# An antibody Fv against a Natronococcus multi-ubiquitin domain-containing protein

The target was a multi-ubiquitin domain-containing protein from Natronococcus.

Target sequence: MPQSVIVNGEEILVGENTTITVLRKAAGISDETIAFYQTDNDVVRLLQDDDVITEQVPEGATIEFHPGQIGLRSEDHSNDTRR

Starting Fv, with each chain numbered sequentially: VH: QVQLVQSGAEVKKPGSSVKVSCKASGGSLNQFDVSWVRQAPGQGLEWMGWIRPVTGTTNYAQKFQGRVIITADESSNTAYMELNSLKSEDTAVYYCAKLPYPREVGGVIFTPSKNNIWGQGTMVTVSS VL: DIVLTQTPLSLPVSLGDQASISCRSSQSLLHSDGNTYLHWYLQKPGQSPKLLIYKVSNRFSGVPDRFSGSGSGTDFTLKISRVEAEDLGVYFCSQVDESPRVTFGAGTKLELK

In silico complex, binder last:
């Protein structure tokens, strides 16, 4: 069954194997942003690129993509890949 | 909010081509399809086609197939509509717009946006 | 392509009148997803069209409740319960098919008598 989530104020339907990576590509969203959703109790749940949306995100939740600490680390432009 | 800002008015001779630009601001062009709609003076709206910038795919209205080329440039966040072999009947205001319909990309279905997003229009006059 | 036929093409009114505009399609607009992508736009002179009603009956944000849309299949109606000066302009219906491909009605000019 497709699942409904909200991205950029728009309702979208995702399939049972749709990852955050797939959603980014489909929606044209930068991989430098942090993906998350907020629970009913205002708890922020971060989403990793390989997370399957139907497994990790409730029906009807808003998935947000914001510049974040990952973007700040990327802005360092160093050759270090570990930190 | 996403806004669409179009290039300025153009005067063209029959047989030539025109290329109108449509720059998105406040959001990425990759997040929606860009349609082109024209309106001859005193006439109705005529859909010409769309581009889905995230995949580069296009869909053209039959009337314009073979004469219209719609493209997008991700680096400048700009869509373009080129109309070839211009005739006096092509004199019109050309709009770019985000129109409300579902789109499917990579197995993800985007339901229609409630947003009312149209460029300001570009007058193209074709005269000898 | 799906043809949308609007009637009337010109609708002269007095302020405060009720107004009714028809949009008829050449084939059913029922989409395979169960929705009907029949929309109404208002275009005022010198402006881009503005979305008024989407998916038959849903008012766009900021649209007054004097506007209502109805219909199904091939027959659709936009109603204005009490016309105000700001409502004058040209009304277009539009549809989106499965492709998706878009068509517009020819427009109905709402104007003062």
């Amino acid at each position: 069954m497709p699942q409904s989530v909200i991205v950029n104020g728009e309702e979208i339907l995702v399939g049972e194997n749709t990852t955050i990576t797939v959603l980014r590509k489909a929606a044209g969203i930068s991989d430098e942003t942090i993906a998350f959703y907020q629970t009913d109790n205002d708890v922020v749940r971060l989403l990793q690129d390989d997370d399957v949306i139907t497994e990790q995100v409730p029906e009807g939740a808003t998935i947000e993509f914001h510049p974040g600490q990952i973007g700040l680390r990327s802005e360092d432009h160093s050759n270090d890949t570990r930190r | 909010q996403v806004q669409l800002v179009q290039s300025g008015a153009e005067v063209k001779k029959p047989g030539s081509s025109v290329k109108v630009s449509c720059k998105a601001s406040g959001g990425s062009l990759n997040q929606f399809d860009v349609s082109w709609v024209r309106q001859a003076p005193g006439q109705g709206l005529e859909w010409m086609g769309w581009i889905r910038p995230v995949t580069g795919t296009t869909n053209y209205a039959q009337k314009f197939q073979g004469r219209v080329i719609i493209t997008a440039d991700e680096s400048s966040n700009t869509a373009y509509m080129e109309l070839n072999s211009l005739k006096s009947e092509d004199t019109a205001v050309y709009y770019c717009a985000k129109l409300p319909y579902p789109r499917e990309v990579g197995g993800v279905i985007f339901t229609p946006s409630k947003n009312n997003i149209w460029g300001q229009g570009t007058m193209v006059t074709v005269s000898s | 392509d799906i043809v949308l036929t609007q009637t009337p093409l010109s609708l002269p009114v007095s302020l405060g009148d009720q107004a009714s505009i028809s949009c008829r399609s050449s084939q059913s607009l029922l989409h395979s997803d169960g929705n009907t992508y029949l929309h109404w736009y208002l275009q005022k002179p010198g402006q881009s069209p503005k979305l008024l009603i989407y998916k038959v009956s849903n008012r766009f944000s900021g649209v007054p409740d004097r506007f209502s849309g109805s219909g199904s299949g091939t027959d659709f109606t936009l109603k204005i319960s009490r016309v105000e000066a700001e409502d004058l302009g040209v009304y277009f219906c539009s549809q989106v098919d499965e492709s998706p491909r878009v068509t517009f009605g020819a427009g109905t000019k709402l104007e003062l008598k």

All structures and binding effects described here were computed, and none is an experimental measurement.

## CDR-H3 along the target's helix and strand

The first variant carried VH V105I, at a CDR-H3 position where valine packed against A26 in the target's helix. It was predicted to bind better and became the best design so far. Isoleucine rested on the same alanine, and its extra methylene probably covered that small nonpolar patch more fully while keeping valine's beta-branched shape.

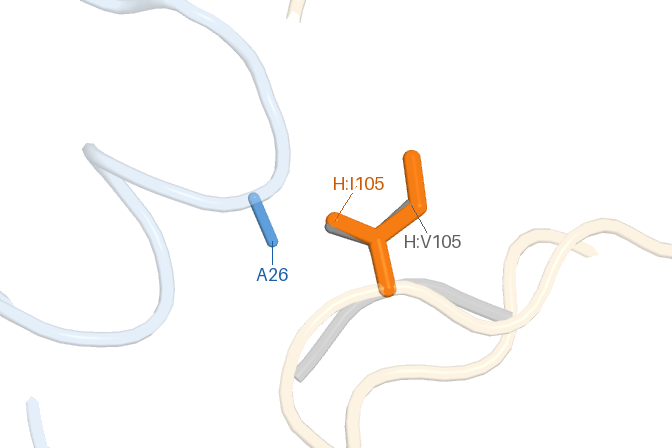
VH V105I beside target A26, with the old side chain in gray, the new one in orange and the target in blue. These views use one predicted model apiece and draw its polar contacts as dashes; the text follows the consensus of the predictions, so the two can differ.

VH I109K changed a residue that packed on L13 in the target's strand and hydrogen-bonded to it, backbone to backbone. This variant was inferior by the score and was set aside. Lysine kept both interactions, so the contacts did not explain the decline. A flexible, charged side chain may simply suit leucine less well than isoleucine, which also favors an extended backbone.

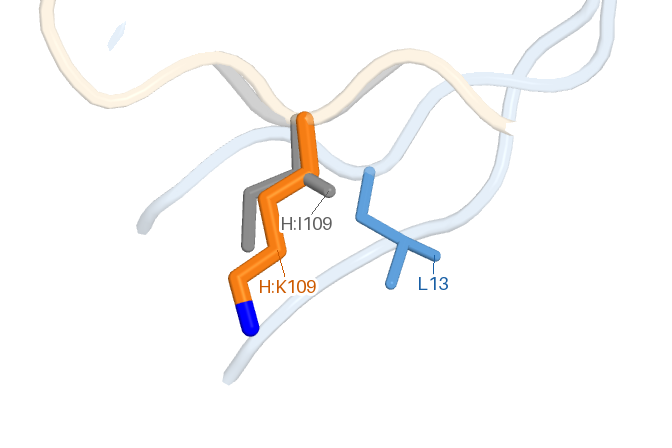
VH I109K with target L13.

VH P112A replaced a proline that had no steady contact with the target. The mutation was predicted to be tolerated, with essentially no change, and was not kept. Alanine made no steady contact either, and the loop apparently did not need proline's rigidity here.

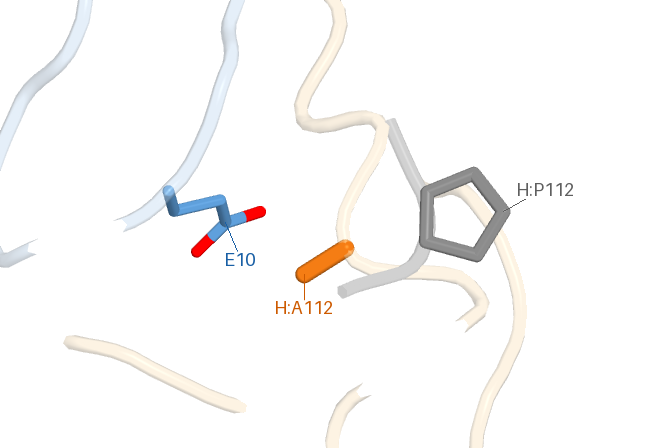
VH P112A with target E10.

The next variant combined VH R103H and I109T. The arginine had only grazed target E10, while the isoleucine held its backbone bond and packing with target L13. The pair was predicted to be severely damaging, and no reliable bound arrangement emerged. Less positive charge near the glutamate or less nonpolar surface against the leucine could have been responsible, but the effects could not be separated.

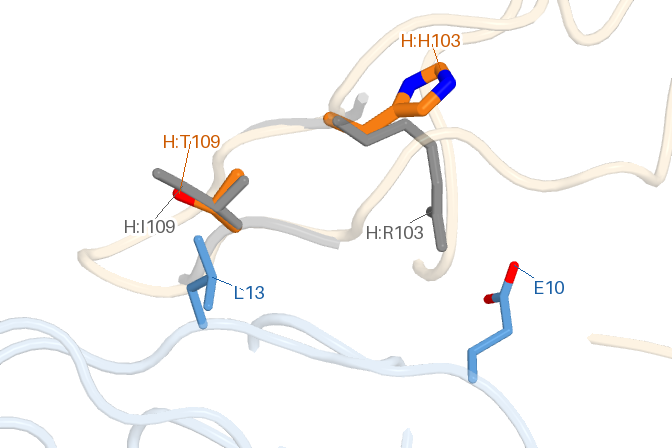
VH R103H and I109T with target E10 and L13.

VH V108F came together with S113K. The valine lay between strand and helix, touching target I12 and A26, and the serine packed on target E10 and hydrogen-bonded to it. This variant was predicted to bind far worse and could not be placed on the target with confidence. A phenyl ring may have been too large for the valine's space, or lysine, despite its complementary charge, may have been a poor substitute for serine's short hydrogen bond.

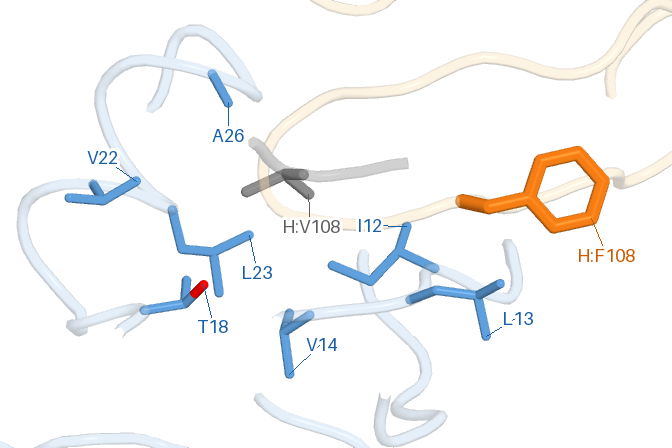
VH V108F, laid onto the earlier design's pose, with target residues including I12, V22, L23 and A26.

## The middle of CDR-H3

VH I105L exchanged the isoleucine on target A26 for its isomer. By the score the variant was greatly inferior, and its position on the target was uncertain. Since the two side chains are about equal in size and hydrophobicity, shape was the likely cause. Valine and isoleucine both branch at the beta carbon, whereas leucine branches one carbon farther out and may have packed or steered the loop differently.

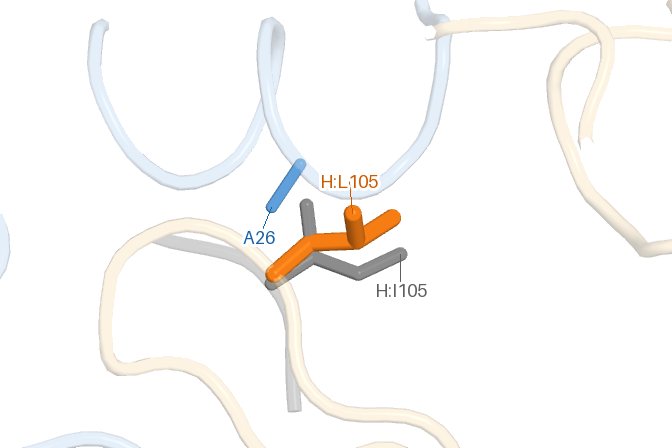
VH I105L with target A26.

VH G107I put a side chain on a glycine that only brushed target L13, G15 and T18. Predicted binding fell sharply, leaving no trustworthy complex to inspect. Glycine can adopt backbone angles that are difficult for isoleucine, and the loop may have needed that freedom to turn here.

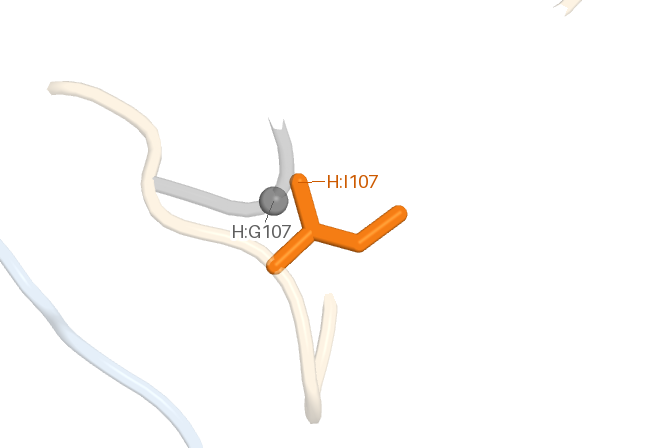
VH G107I, with no target residue close enough to be drawn.

Another variant paired VH G106N with T111D. The glycine had slight contact with target V22. The threonine packed on target E11 and bonded to its backbone through both its own backbone and its hydroxyl. Together the mutations were predicted to be highly damaging, with no dependable binding mode. Aspartate would remove that hydroxyl and bring negative charge beside target E10 and E11, a plausible explanation, although the asparagine could also have contributed.

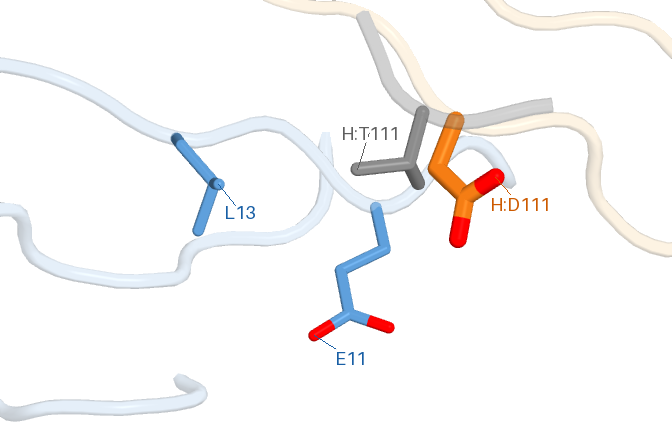
VH T111D with target E11 and L13.

## Around target A26 and A27

VH F110L altered the phenylalanine that spanned target I12, A26 and A27. The variant was predicted to bind much worse, and its docking was unresolved. Leucine is hydrophobic too, so the likely deficit was the broad, flat ring that reached across both strand and helix.

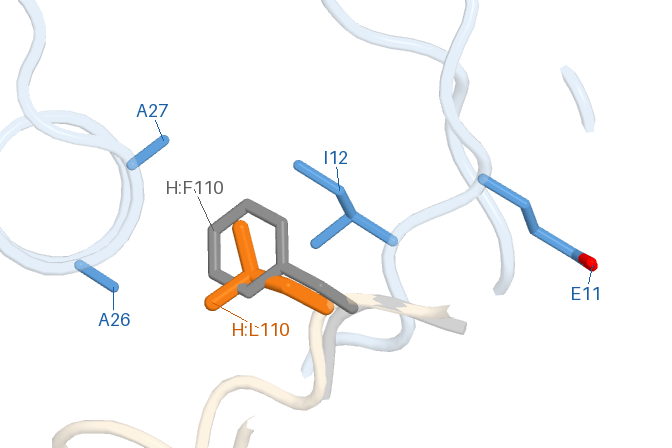
VH F110L with target E11, I12, A26 and A27.

VH F110L was then combined with Q31S in CDR-H1, where the glutamine made only glancing contact with target N8. This variant was far inferior to the best design so far by the score, again without a credible bound structure. F110L alone had done similar harm, so the result showed little about serine except that it offered no rescue.

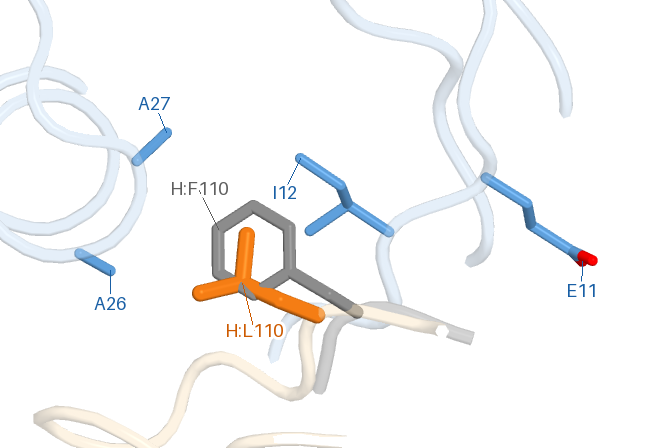
VH F110L, from the variant with Q31S, beside target E11, I12, A26 and A27.

VH G106F was tried with P112A, replacing the glycine that skimmed target V22 and the proline that lacked a steady partner. The combination was predicted to be advantageous and joined V105I in the best design so far. VH F106 packed on target K25 and A26, while VH A112 packed on target E10 and hydrogen-bonded to it through its backbone. Elsewhere, the salt bridge between VH K98 and target E10 was lost.

The ring plausibly covered the alanine and the aliphatic part of the lysine on the target's helix, and replacing proline freed a backbone NH to donate a hydrogen bond. P112A alone had been neutral, which pointed toward G106F, but phenylalanine was never tested alone and the two may have cooperated.

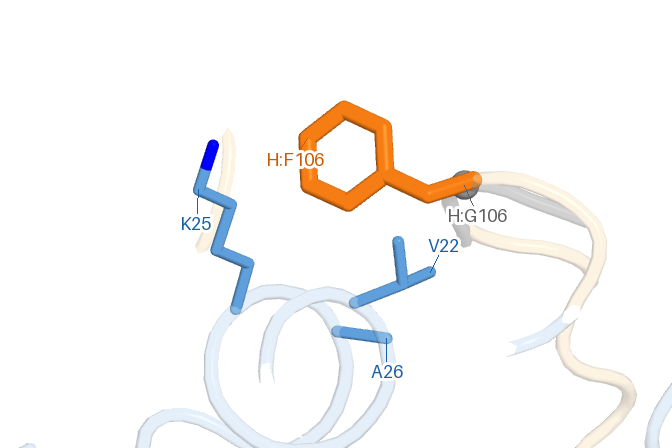
VH G106F with target V22, K25 and A26.

On this new background, VH F106K and V108G changed the ring on target K25 and A26 and the valine on target I12 and A26. The variant was predicted to bind far worse, and no convincing complex was found. Lysine would bring like charge near target K25, and glycine would leave a gap between strand and helix. Either could have accounted for the loss.

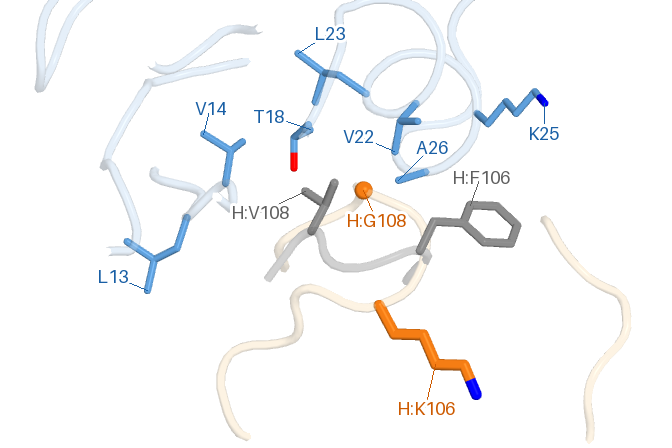
VH F106K and V108G, laid onto the earlier design's pose, with target residues including V22, K25 and A26.

VH F110L was also tested on this background, where the phenylalanine touched target E10 as well as I12, A26 and A27. It was inferior by the score and was not kept, though the drop was smaller than before. Leucine retained target I12, A26 and A27 but lost E10, while VH Q31 gained packing on target G28 and VH T111 on target E11. The added contacts of VH F106 and A112 may have held the loop in place, yet leucine still seemed to fill the site less well than the ring.

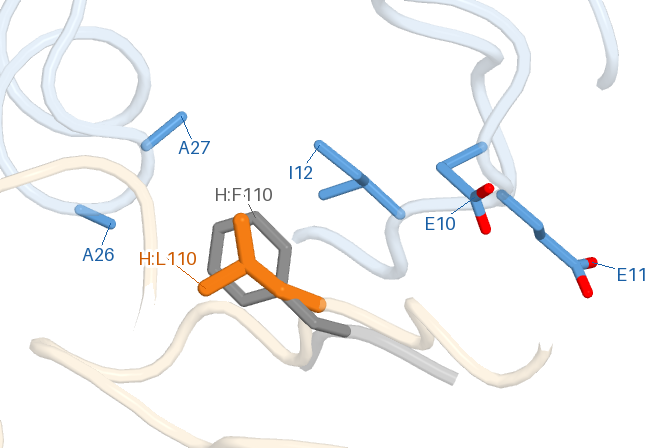
VH F110L with target E10, E11, I12, A26 and A27.

## The target's strand and its neighboring loops

VH I109S and T111E changed both residues that paired with the target's strand. The isoleucine made a backbone bond with target L13, and the threonine packed on that leucine and bonded to the backbone of target E11. This pair was predicted to be very damaging, and the complex could not be modelled reliably. Losing two beta-branched residues may have loosened the pairing. As with T111D, an acid also approached two target glutamates, but neither acidic mutation was tested alone.

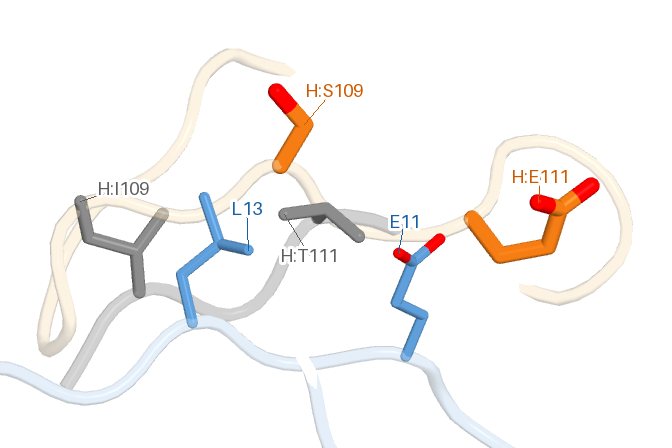
VH I109S and T111E, laid onto the earlier design's pose, with target E11 and L13.

VH G107I was revisited with VH F106 as its neighbor, the glycine still making only faint contact with target L13, G15 and T18. The variant was predicted to bind much worse and had no well-defined placement. The same result on two backgrounds supported the idea that this position needed glycine's flexibility or small size.

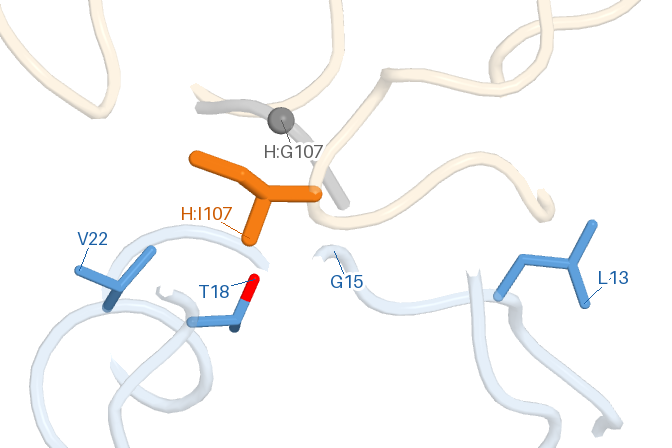
VH G107I with target L13, G15, T18 and V22.

VH K98R and K114Q changed two lysines toward opposite ends of CDR-H3, neither then in steady contact with the target. The variant was superior by the score, and both mutations were kept. VH R98 just reached target E10, VH Q114 had no steady partner, and the backbone of VH T111 gained a hydrogen bond to target E10. A subtle repositioning of the loop was possible, but these contacts did not establish the cause or show which mutation mattered.

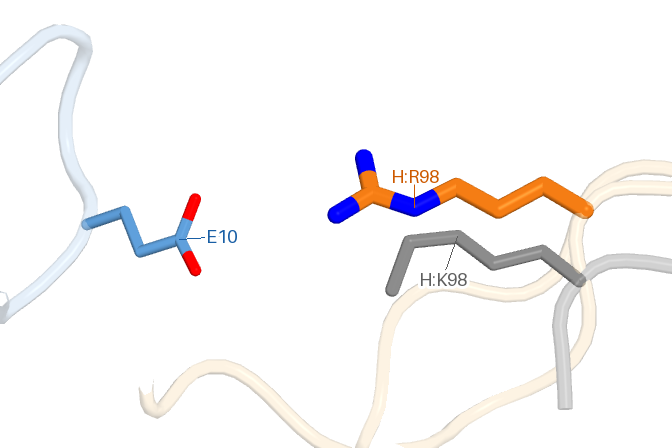
VH K98R with target E10.

## The whole interface

The best design overall carried VH K98R, V105I, G106F, P112A and K114Q, with VL unchanged. It was predicted to bind far better than the starting Fv, and its interface was modelled with confidence.

Final sequence: VH: QVQLVQSGAEVKKPGSSVKVSCKASGGSLNQFDVSWVRQAPGQGLEWMGWIRPVTGTTNYAQKFQGRVIITADESSNTAYMELNSLKSEDTAVYYCARLPYPREIFGVIFTASQNNIWGQGTMVTVSS VL: DIVLTQTPLSLPVSLGDQASISCRSSQSLLHSDGNTYLHWYLQKPGQSPKLLIYKVSNRFSGVPDRFSGSGSGTDFTLKISRVEAEDLGVYFCSQVDESPRVTFGAGTKLELK

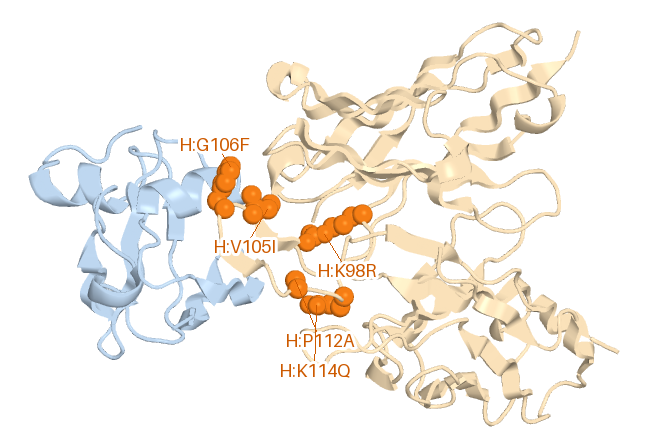
The final complex, with the target in pale blue, the binder in pale orange and the side chains that differ from the start as orange spheres.

## What this target wants from a binder

The predictions favored a CDR-H3 loop that covered the target's helix with nonpolar side chains while pairing with the adjacent strand. Target A26 was the center, contacted by VH I105, F106, V108 and F110. The preferred residues were beta-branched isoleucine at VH 105, a compact valine at VH 108 and an aromatic ring at VH 110 spanning target I12, A26 and A27. The best design also laid VH F106 against target K25, kept glycine at VH 107 and rested VH N30 on target G28.

Along the strand, the models favored hydrophobic VH I109 against target L13, the hydroxyl of VH T111 on the backbone of target E11, and backbone hydrogen bonds from VH T111 and A112 to target E10. A salt bridge to that glutamate appeared dispensable.

The clearest things to avoid, by these predictions, were leucine at VH 105 or 110, isoleucine at VH 107 and lysine at VH 109. Acids at VH 111, lysine at VH 106 or 113, small polar residues at VH 109 and large size changes at VH 108 also looked unfavorable, though that evidence came only from paired mutations.